# Mutating a nanobody against ribosomal protein bS20

Target, small ribosomal subunit protein bS20: MATHRSAEKRDRQNKKRRARNAAVKSQTKTEIKKVLAAVESKDGESSERALKAAVRVIKKAASKGVYHKNNASRKVSRLTRKVAALKKA

Starting nanobody (VHH): QVQLQESGGGLVQAGGSLRLSCAASERSFSIEAYGWFRQGPGKEREFAAAIDWSDGSTYYADSVKGRFTISRDNDKNTVYLQMNSLKPDDTAVYYCAAALVNWEELLREPDFYLYWGQGTQVTVSS

Here is the predicted structure of the unmutated complex.
Amino acid sequence: MATHRSAEKRDRQNKKRRARNAAVKSQTKTEIKKVLAAVESKDGESSERALKAAVRVIKKAASKGVYHKNNASRKVSRLTRKVAALKKA
Amino acid sequence: QVQLQESGGGLVQAGGSLRLSCAASERSFSIEAYGWFRQGPGKEREFAAAIDWSDGSTYYADSVKGRFTISRDNDKNTVYLQMNSLKPDDTAVYYCAAALVNWEELLREPDFYLYWGQGTQVTVSS
């Protein structure tokens, strides 16, 4: 079973993993906010660029296990629909 | 802004074949996927086929798998839909659509596509 040193190693690895996940989530939230802001200003070209950037970050987050794939798909779907609605208006 | 124009529709007998074309404009905008959707009389628009523009991966609705083939010509910015063994149930307006991003699970969803053509009518008589 785990020794005292094994428990300490596991704790350090968990702390590093939590920090990386938090950073990825923060970056994802930032990119999503950029999409929403561009849509609110009704700037179609900026909205498309922001969408591509946000989707790249969401894909990366999903591949790292930060978000479950279904959650990531819902985020992409909702953002894409908002940009699509802007282009139809 | 991408403009899409479909062509190749028409009237065909059951069992026949048609090839649809979708030409994209000369825009600098990067499109990552194209799809074909269809809308039959009194029905909702439904997914038929999609292609990932970068690696050429293709996806099909179960109802057309084995009969339809989506393909591309990168040099002409053109997407094709080869339709073989056509059935009366394939009668519909066929729409070409383009997506700015590629997300496999969403390629079947119409709301995922930002640009749409005006459609081309395919009528399959029995």
């Amino acid at each position: 079973m785990a020794t005292h040193r094994s428990a300490e190693k596991r704790d350090r690895q968990n702390k590093k993993r939590r920090a990386r996940n938090a950073a990825v989530k923060s970056q994802t939230k930032t990119e999503i906010k950029k999409v929403l802001a561009a849509v609110e200003s009704k700037d179609g070209e900026s909205s498309e660029r922001a969408l591509k950037a946000a989707v790249r970050v969401i894909k990366k987050a999903a591949s790292k296990g930060v978000y479950h794939k279904n959650n990531a798909s819902r985020k992409v779907s909702r953002l894409t629909r908002k940009v699509a609605a802007l282009k139809k208006a | 802004q991408v403009q899409l124009q479909e062509s190749g529709g028409g009237l065909v007998q059951a069992g026949g074949s048609l090839r649809l074309s979708c030409a994209a404009s000369e825009r600098s905008f990067s499109i990552e996927a194209y799809g074909w959707f269809r809308q039959g009389p009194g029905k909702e628009r439904e997914f038929a086929a999609a292609i990932d523009w970068s690696d050429g991966s293709t996806y099909y609705a179960d109802s057309v798998k084995g009969r339809f083939t989506i393909s591309r010509d990168n040099d002409k910015n053109t997407v094709y839909l080869q339709m073989n063994s056509l059935k009366p149930d394939d009668t519909a307006v066929y729409y070409c659509a383009a997506a700015l991003v590629n997300w496999e699970e969403l390629l079947r969803e119409p709301d995922f596509y930002l640009y749409w053509g005006q459609g081309t009518q395919v009528t399959v008589s029995s």

The site is a helical surface where the target's hydrophobic L51, V55, I58, V76 and V83 lie among charged residues, including E48, K52, R56, K59 and K87. The nanobody meets it mainly through CDR3, with help from CDR1. Numbering is sequential along each chain and follows no antibody scheme.

Every structure and binding effect described here is computed, not measured. Each variant is built on and compared with the baseline, the best design up to that point.

## 1. Y115R

Y115R in CDR3 is expected to reduce affinity sharply. The tyrosine hydrogen-bonds to target E48 and rests against K87, whereas the variant has no reliable bound model. Arginine could pair with E48, but may be unwelcome beside the positive K87.

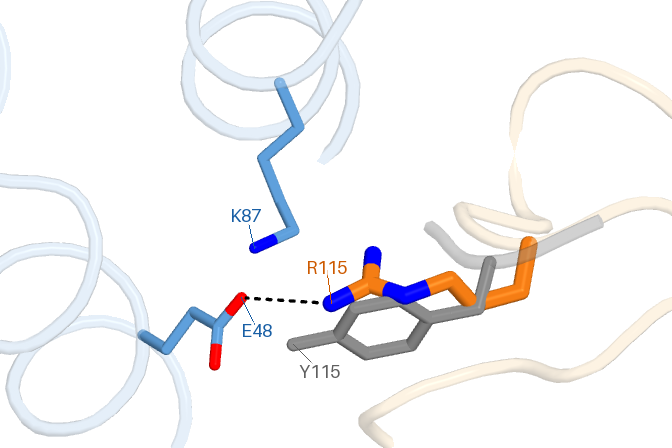
Y115R near target E48 and K87, with the old side chain gray, the new one orange and target residues blue. Throughout, dashed lines are the polar contacts of just the one model drawn; the text follows the consensus of the predictions, so the two can differ.

## 2. Y115K

Y115K also scores far below the baseline. Its placement on the target is uncertain, and a second positive side chain fails to replace the ring and hydroxyl.

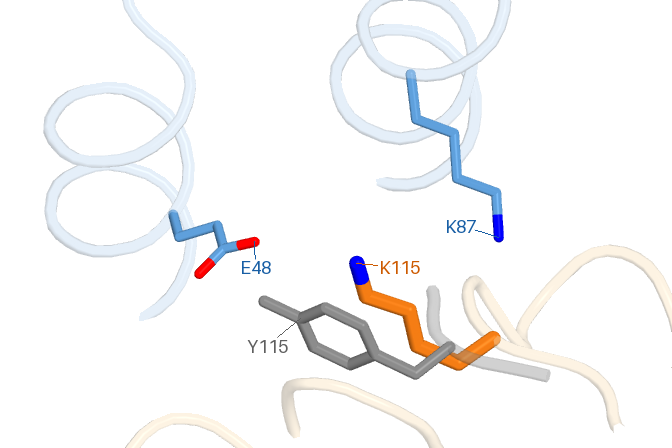
Y115K with target E48 and K87.

## 3. W103T

With W103T in CDR3, the modelled interface deteriorates severely. The tryptophan spans target V55, I58, K59, A72, S73 and V76 and hydrogen-bonds to S73. Threonine is probably too small to cover this patch, and no dependable pose emerges.

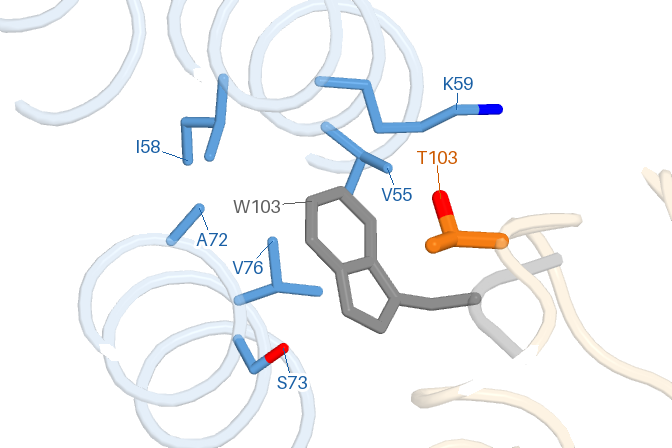
W103T with target V55, I58, K59, A72, S73 and V76.

## 4. Y115P

Y115P comes out far behind in the prediction, without a convincing complex. Proline cannot supply the side-chain hydrogen bond to target E48 and also constrains the backbone. Added positive charge therefore cannot explain every loss here.

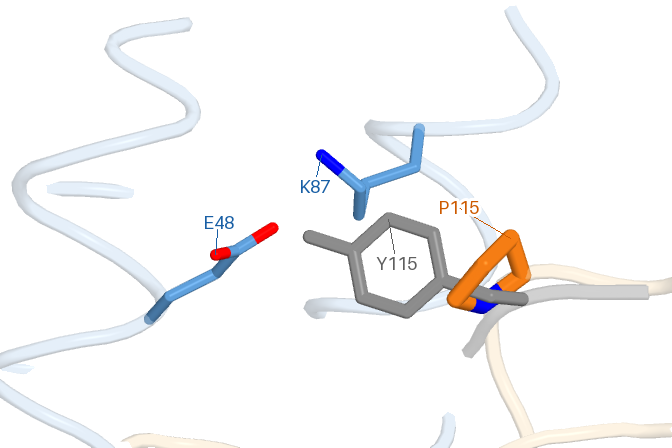
Y115P laid onto the baseline pose, with target E48 and K87.

## 5. F29E

F29E in CDR1 leaves predicted affinity about the same. Neither side chain holds a steady target contact. A salt bridge appears between binder E105 and target K69, but the baseline stays.

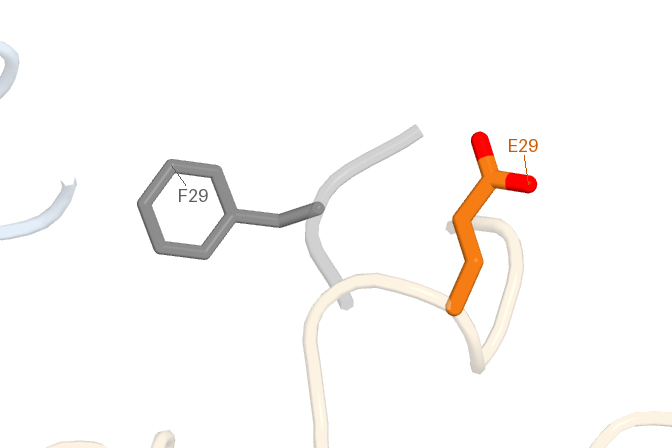
F29E with the old binder laid onto the new pose and no target residue close enough to draw.

## 6. N102T

N102T in CDR3 is expected to enhance affinity and becomes the baseline. Both residues hydrogen-bond to target K59 through the backbone, so the contacts do not explain the gain. Branched threonine may help hold the loop's shape.

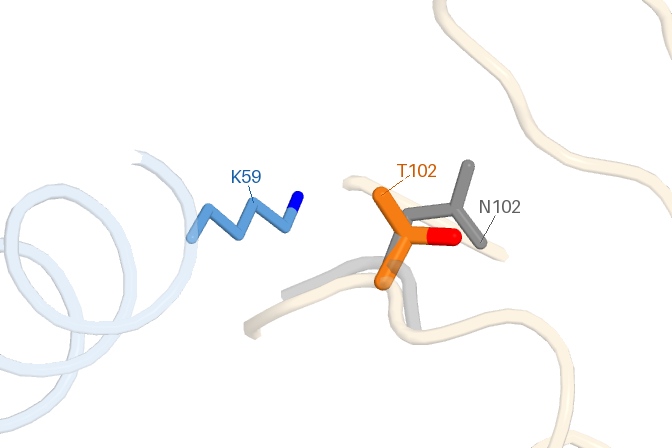
N102T with target K59.

## 7. S30R, L100E and E105D

Together, S30R in CDR1 and L100E and E105D in CDR3 score far below the baseline. Beforehand, binder S30 and L100 make backbone hydrogen bonds to target K52, L100 lies against E48 and K52, and E105 pairs with K69. The variant cannot be placed with confidence. Arginine near K52 or glutamate near E48 could be repelled, but no mutation is isolated.

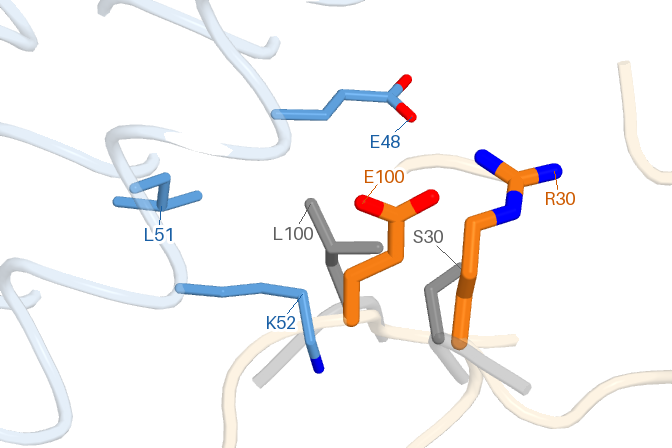
L100E and S30R laid onto the baseline pose, with target E48, L51 and K52.

## 8. Y115L

Y115L is expected to reduce affinity. Leucine keeps neither the hydrogen bond to target E48 nor the contact with K87, and a new contact between binder L100 and target L51 does not compensate. Hydrophobicity alone seems insufficient at 115.

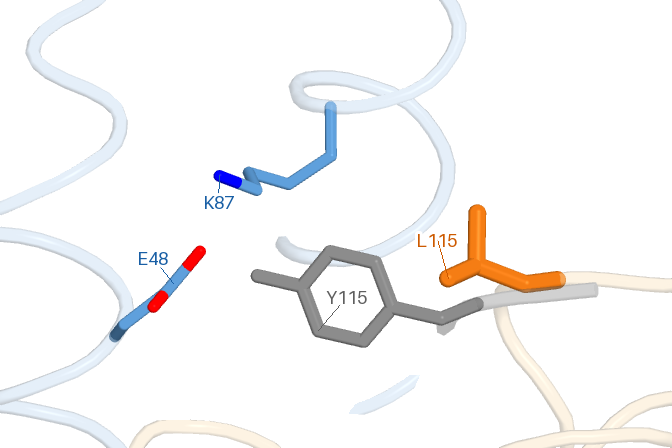
Y115L with target E48 and K87.

## 9. D111W

D111W in CDR3 comes out about level in the prediction and is not kept. Aspartate only grazes target T80 and R81, while tryptophan lies against both and S77. Binder E32 also gains a salt bridge to target K59, yet the added contact brings no clear benefit.

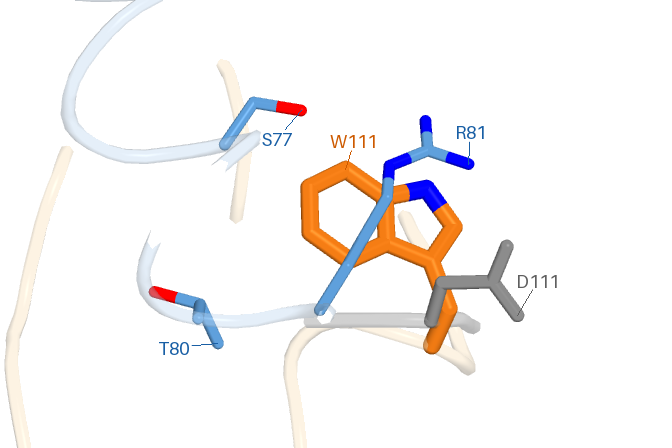
D111W with target S77, T80 and R81.

## 10. V101L

With V101L in CDR3, the modelled interface improves, and the mutation joins N102T in the baseline. Leucine retains valine's contacts with target K52 and V55 and reaches R56, plausibly using the nonpolar stems of the basic residues.

Other contacts shift too. Binder L100 meets target L51 and binder E32 settles against K52, while W103 gains contact at V55 and leaves A72, S73 and V76.

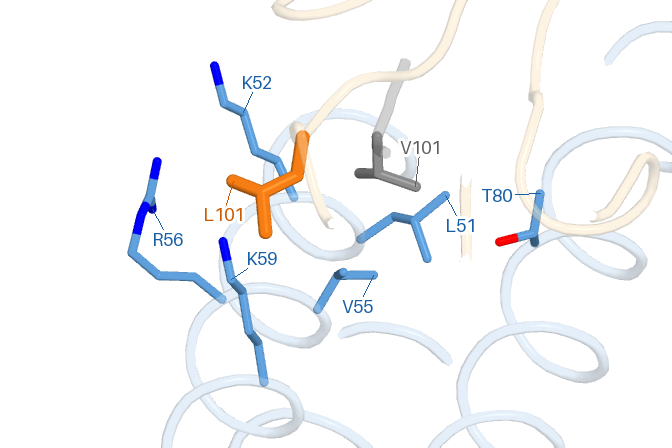
V101L with target L51, K52, V55, R56, K59 and T80.

## 11. L114I

L114I in CDR3 falls far behind in the prediction. Isoleucine keeps leucine's contacts with target L51, T80, V83 and A84 but loses E48. Binder L100 also loses its packing against K52, and W103 against A62. Branching nearer the backbone may disturb the loop's seating.

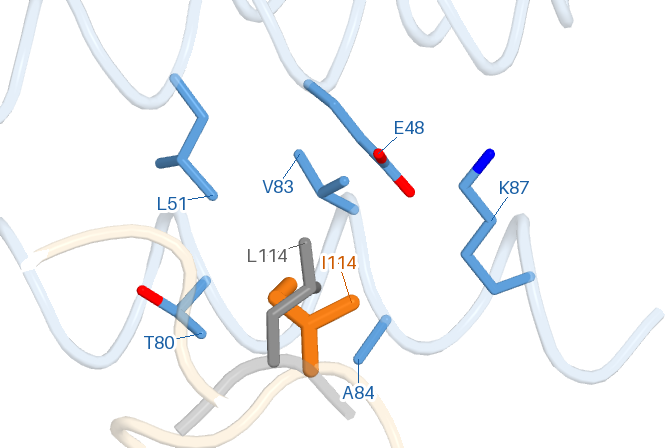
L114I with target E48, L51, T80, V83, A84 and K87.

## 12. L114M

L114M is expected to reduce affinity greatly. Methionine holds target T80, V83 and A84 but misses E48 and L51. Binder L101 trades R56 for L51, and W103 regains A72 and its hydrogen bond to S73, without rescuing the design. Leucine's particular shape appears to matter.

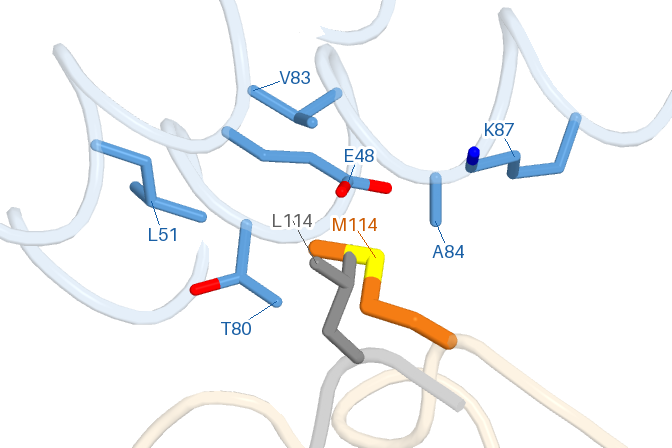
L114M with target E48, L51, T80, V83, A84 and K87.

## 13. F29I

F29I scores about the same as the baseline, which stays. Phenylalanine only brushes target K52, whereas isoleucine touches E48 and R49, and binder S30 gains a hydrogen bond to K52. Position 29 seems tolerant of quite different side chains.

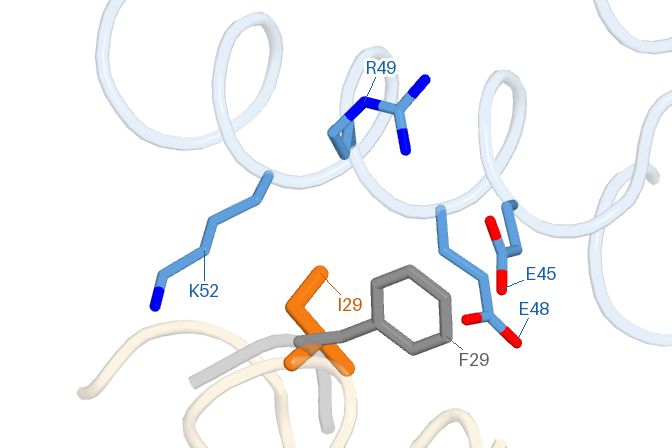
F29I with target E45, E48, R49 and K52.

## 14. Y115L

Y115L, now on the baseline carrying V101L, scores far below it. Tyrosine here lies against target E48 and K87 and hydrogen-bonds to E48. With leucine, the complex is no longer reliably modelled, again suggesting a need for the ring, the hydroxyl or both.

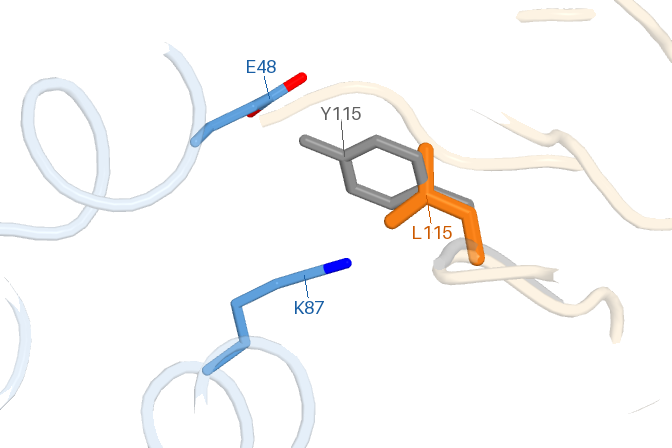
Y115L laid onto the baseline pose, with target E48 and K87.

## 15. F112E

F112E in CDR3 causes a large drop in predicted affinity. Phenylalanine sits against target V76, and the variant yields no trustworthy pose. A carboxylate is probably a poor match for that nonpolar surface.

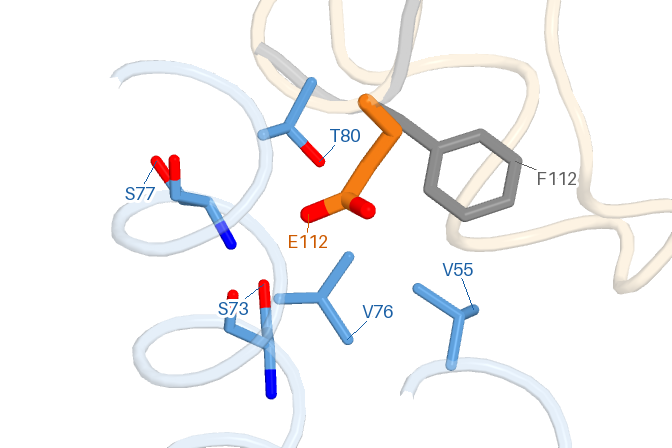
F112E laid onto the baseline pose, with target V55, S73, V76, S77 and T80.

## 16. E32G, E105V and F112Y

With E32G in CDR1 and E105V and F112Y in CDR3, the modelled interface deteriorates badly. Glycine gives up the salt bridge and packing with target K52, and valine loses contact with K69. Tyrosine preserves the V76 contact, while binder D111 loses its hydrogen bond to S77. Removing acidic partners of target lysines is a plausible cause, though the effects cannot be separated.

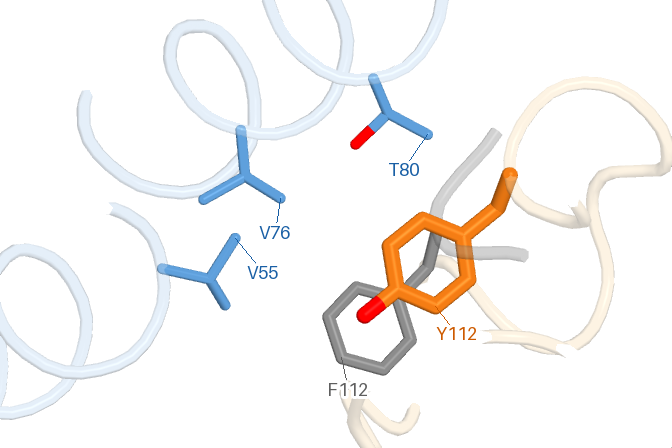
F112Y with target V55, V76 and T80.

## 17. L100V, D111W and F112Y

The CDR3 combination L100V, D111W and F112Y comes out ahead in the prediction and becomes the baseline. Valine keeps target L51 and K52 but loses the E48 contact and the backbone hydrogen bond to K52. Tryptophan exchanges aspartate's hydrogen bond to S77 and salt bridge to R81 for packing against V76 and S77. Tyrosine extends from V76 to V55.

Elsewhere, binder S28 hydrogen-bonds to target E48, S30 touches E48, and L114 loses T80 but gains a backbone hydrogen bond to K87. Better coverage of the hydrophobic patch may explain the gain. No single mutation earns the credit: D111W alone was neutral on an earlier baseline, and F112Y also appeared in a losing combination.

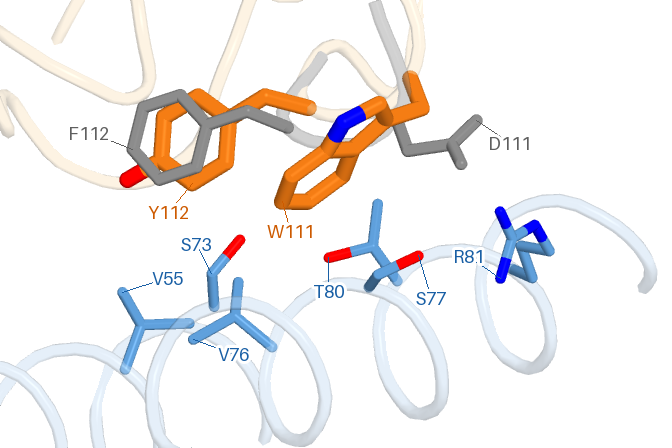
D111W and F112Y with target V55, S73, V76, S77, T80 and R81.

## 18. L114Y

L114Y is expected to reduce affinity steeply. Leucine fits against target L51, V83 and A84 and makes a backbone hydrogen bond to K87, while the variant has no well-defined placement. Tyrosine may be too bulky, consistent with a shape-sensitive position.

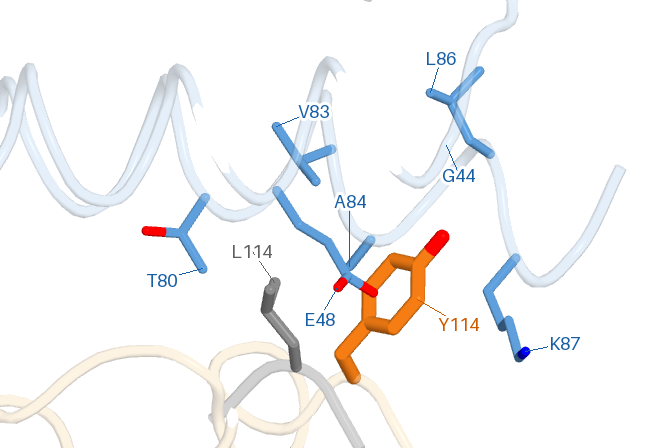
L114Y with target G44, E48, T80, V83, A84, L86 and K87.

## The final design

The best design is variant 17, carrying L100V, V101L, N102T, D111W and F112Y. It scores far above the starting nanobody, and its interface is predicted with confidence.

Final sequence: QVQLQESGGGLVQAGGSLRLSCAASERSFSIEAYGWFRQGPGKEREFAAAIDWSDGSTYYADSVKGRFTISRDNDKNTVYLQMNSLKPDDTAVYYCAAAVLTWEELLREPWYYLYWGQGTQVTVSS

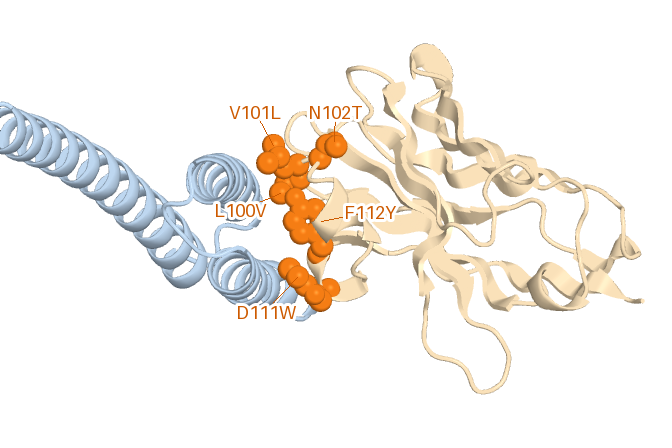
The final complex, with the target pale blue, the binder pale orange and side chains that differ from the start as orange spheres.

## What this target wants from a binder

The predictions favor a hydrophobic CDR3 face with polar contacts around it. Binder W103 supplies a large ring over target V55, I58, K59 and A62. Position 114 favors leucine against L51, V83 and A84, and 115 favors tyrosine between E48 and K87.

Leucine at binder 101 reaches along target K52, V55 and R56, and threonine is preferred to asparagine at 102, where the backbone bonds to K59. Binder V100, W111 and Y112 are favored as a set, covering target L51, V55 and V76. In CDR1, S28 and S30 hydrogen-bond to target E48 and E32 pairs with K52, although their individual contributions are untested.

The predictions argue against shrinking W103 to threonine, putting glutamate at 112, or replacing L114 or Y115, even with a similar side chain in the case of L114. Extra contacts alone, as at position 29, do not guarantee better predicted binding.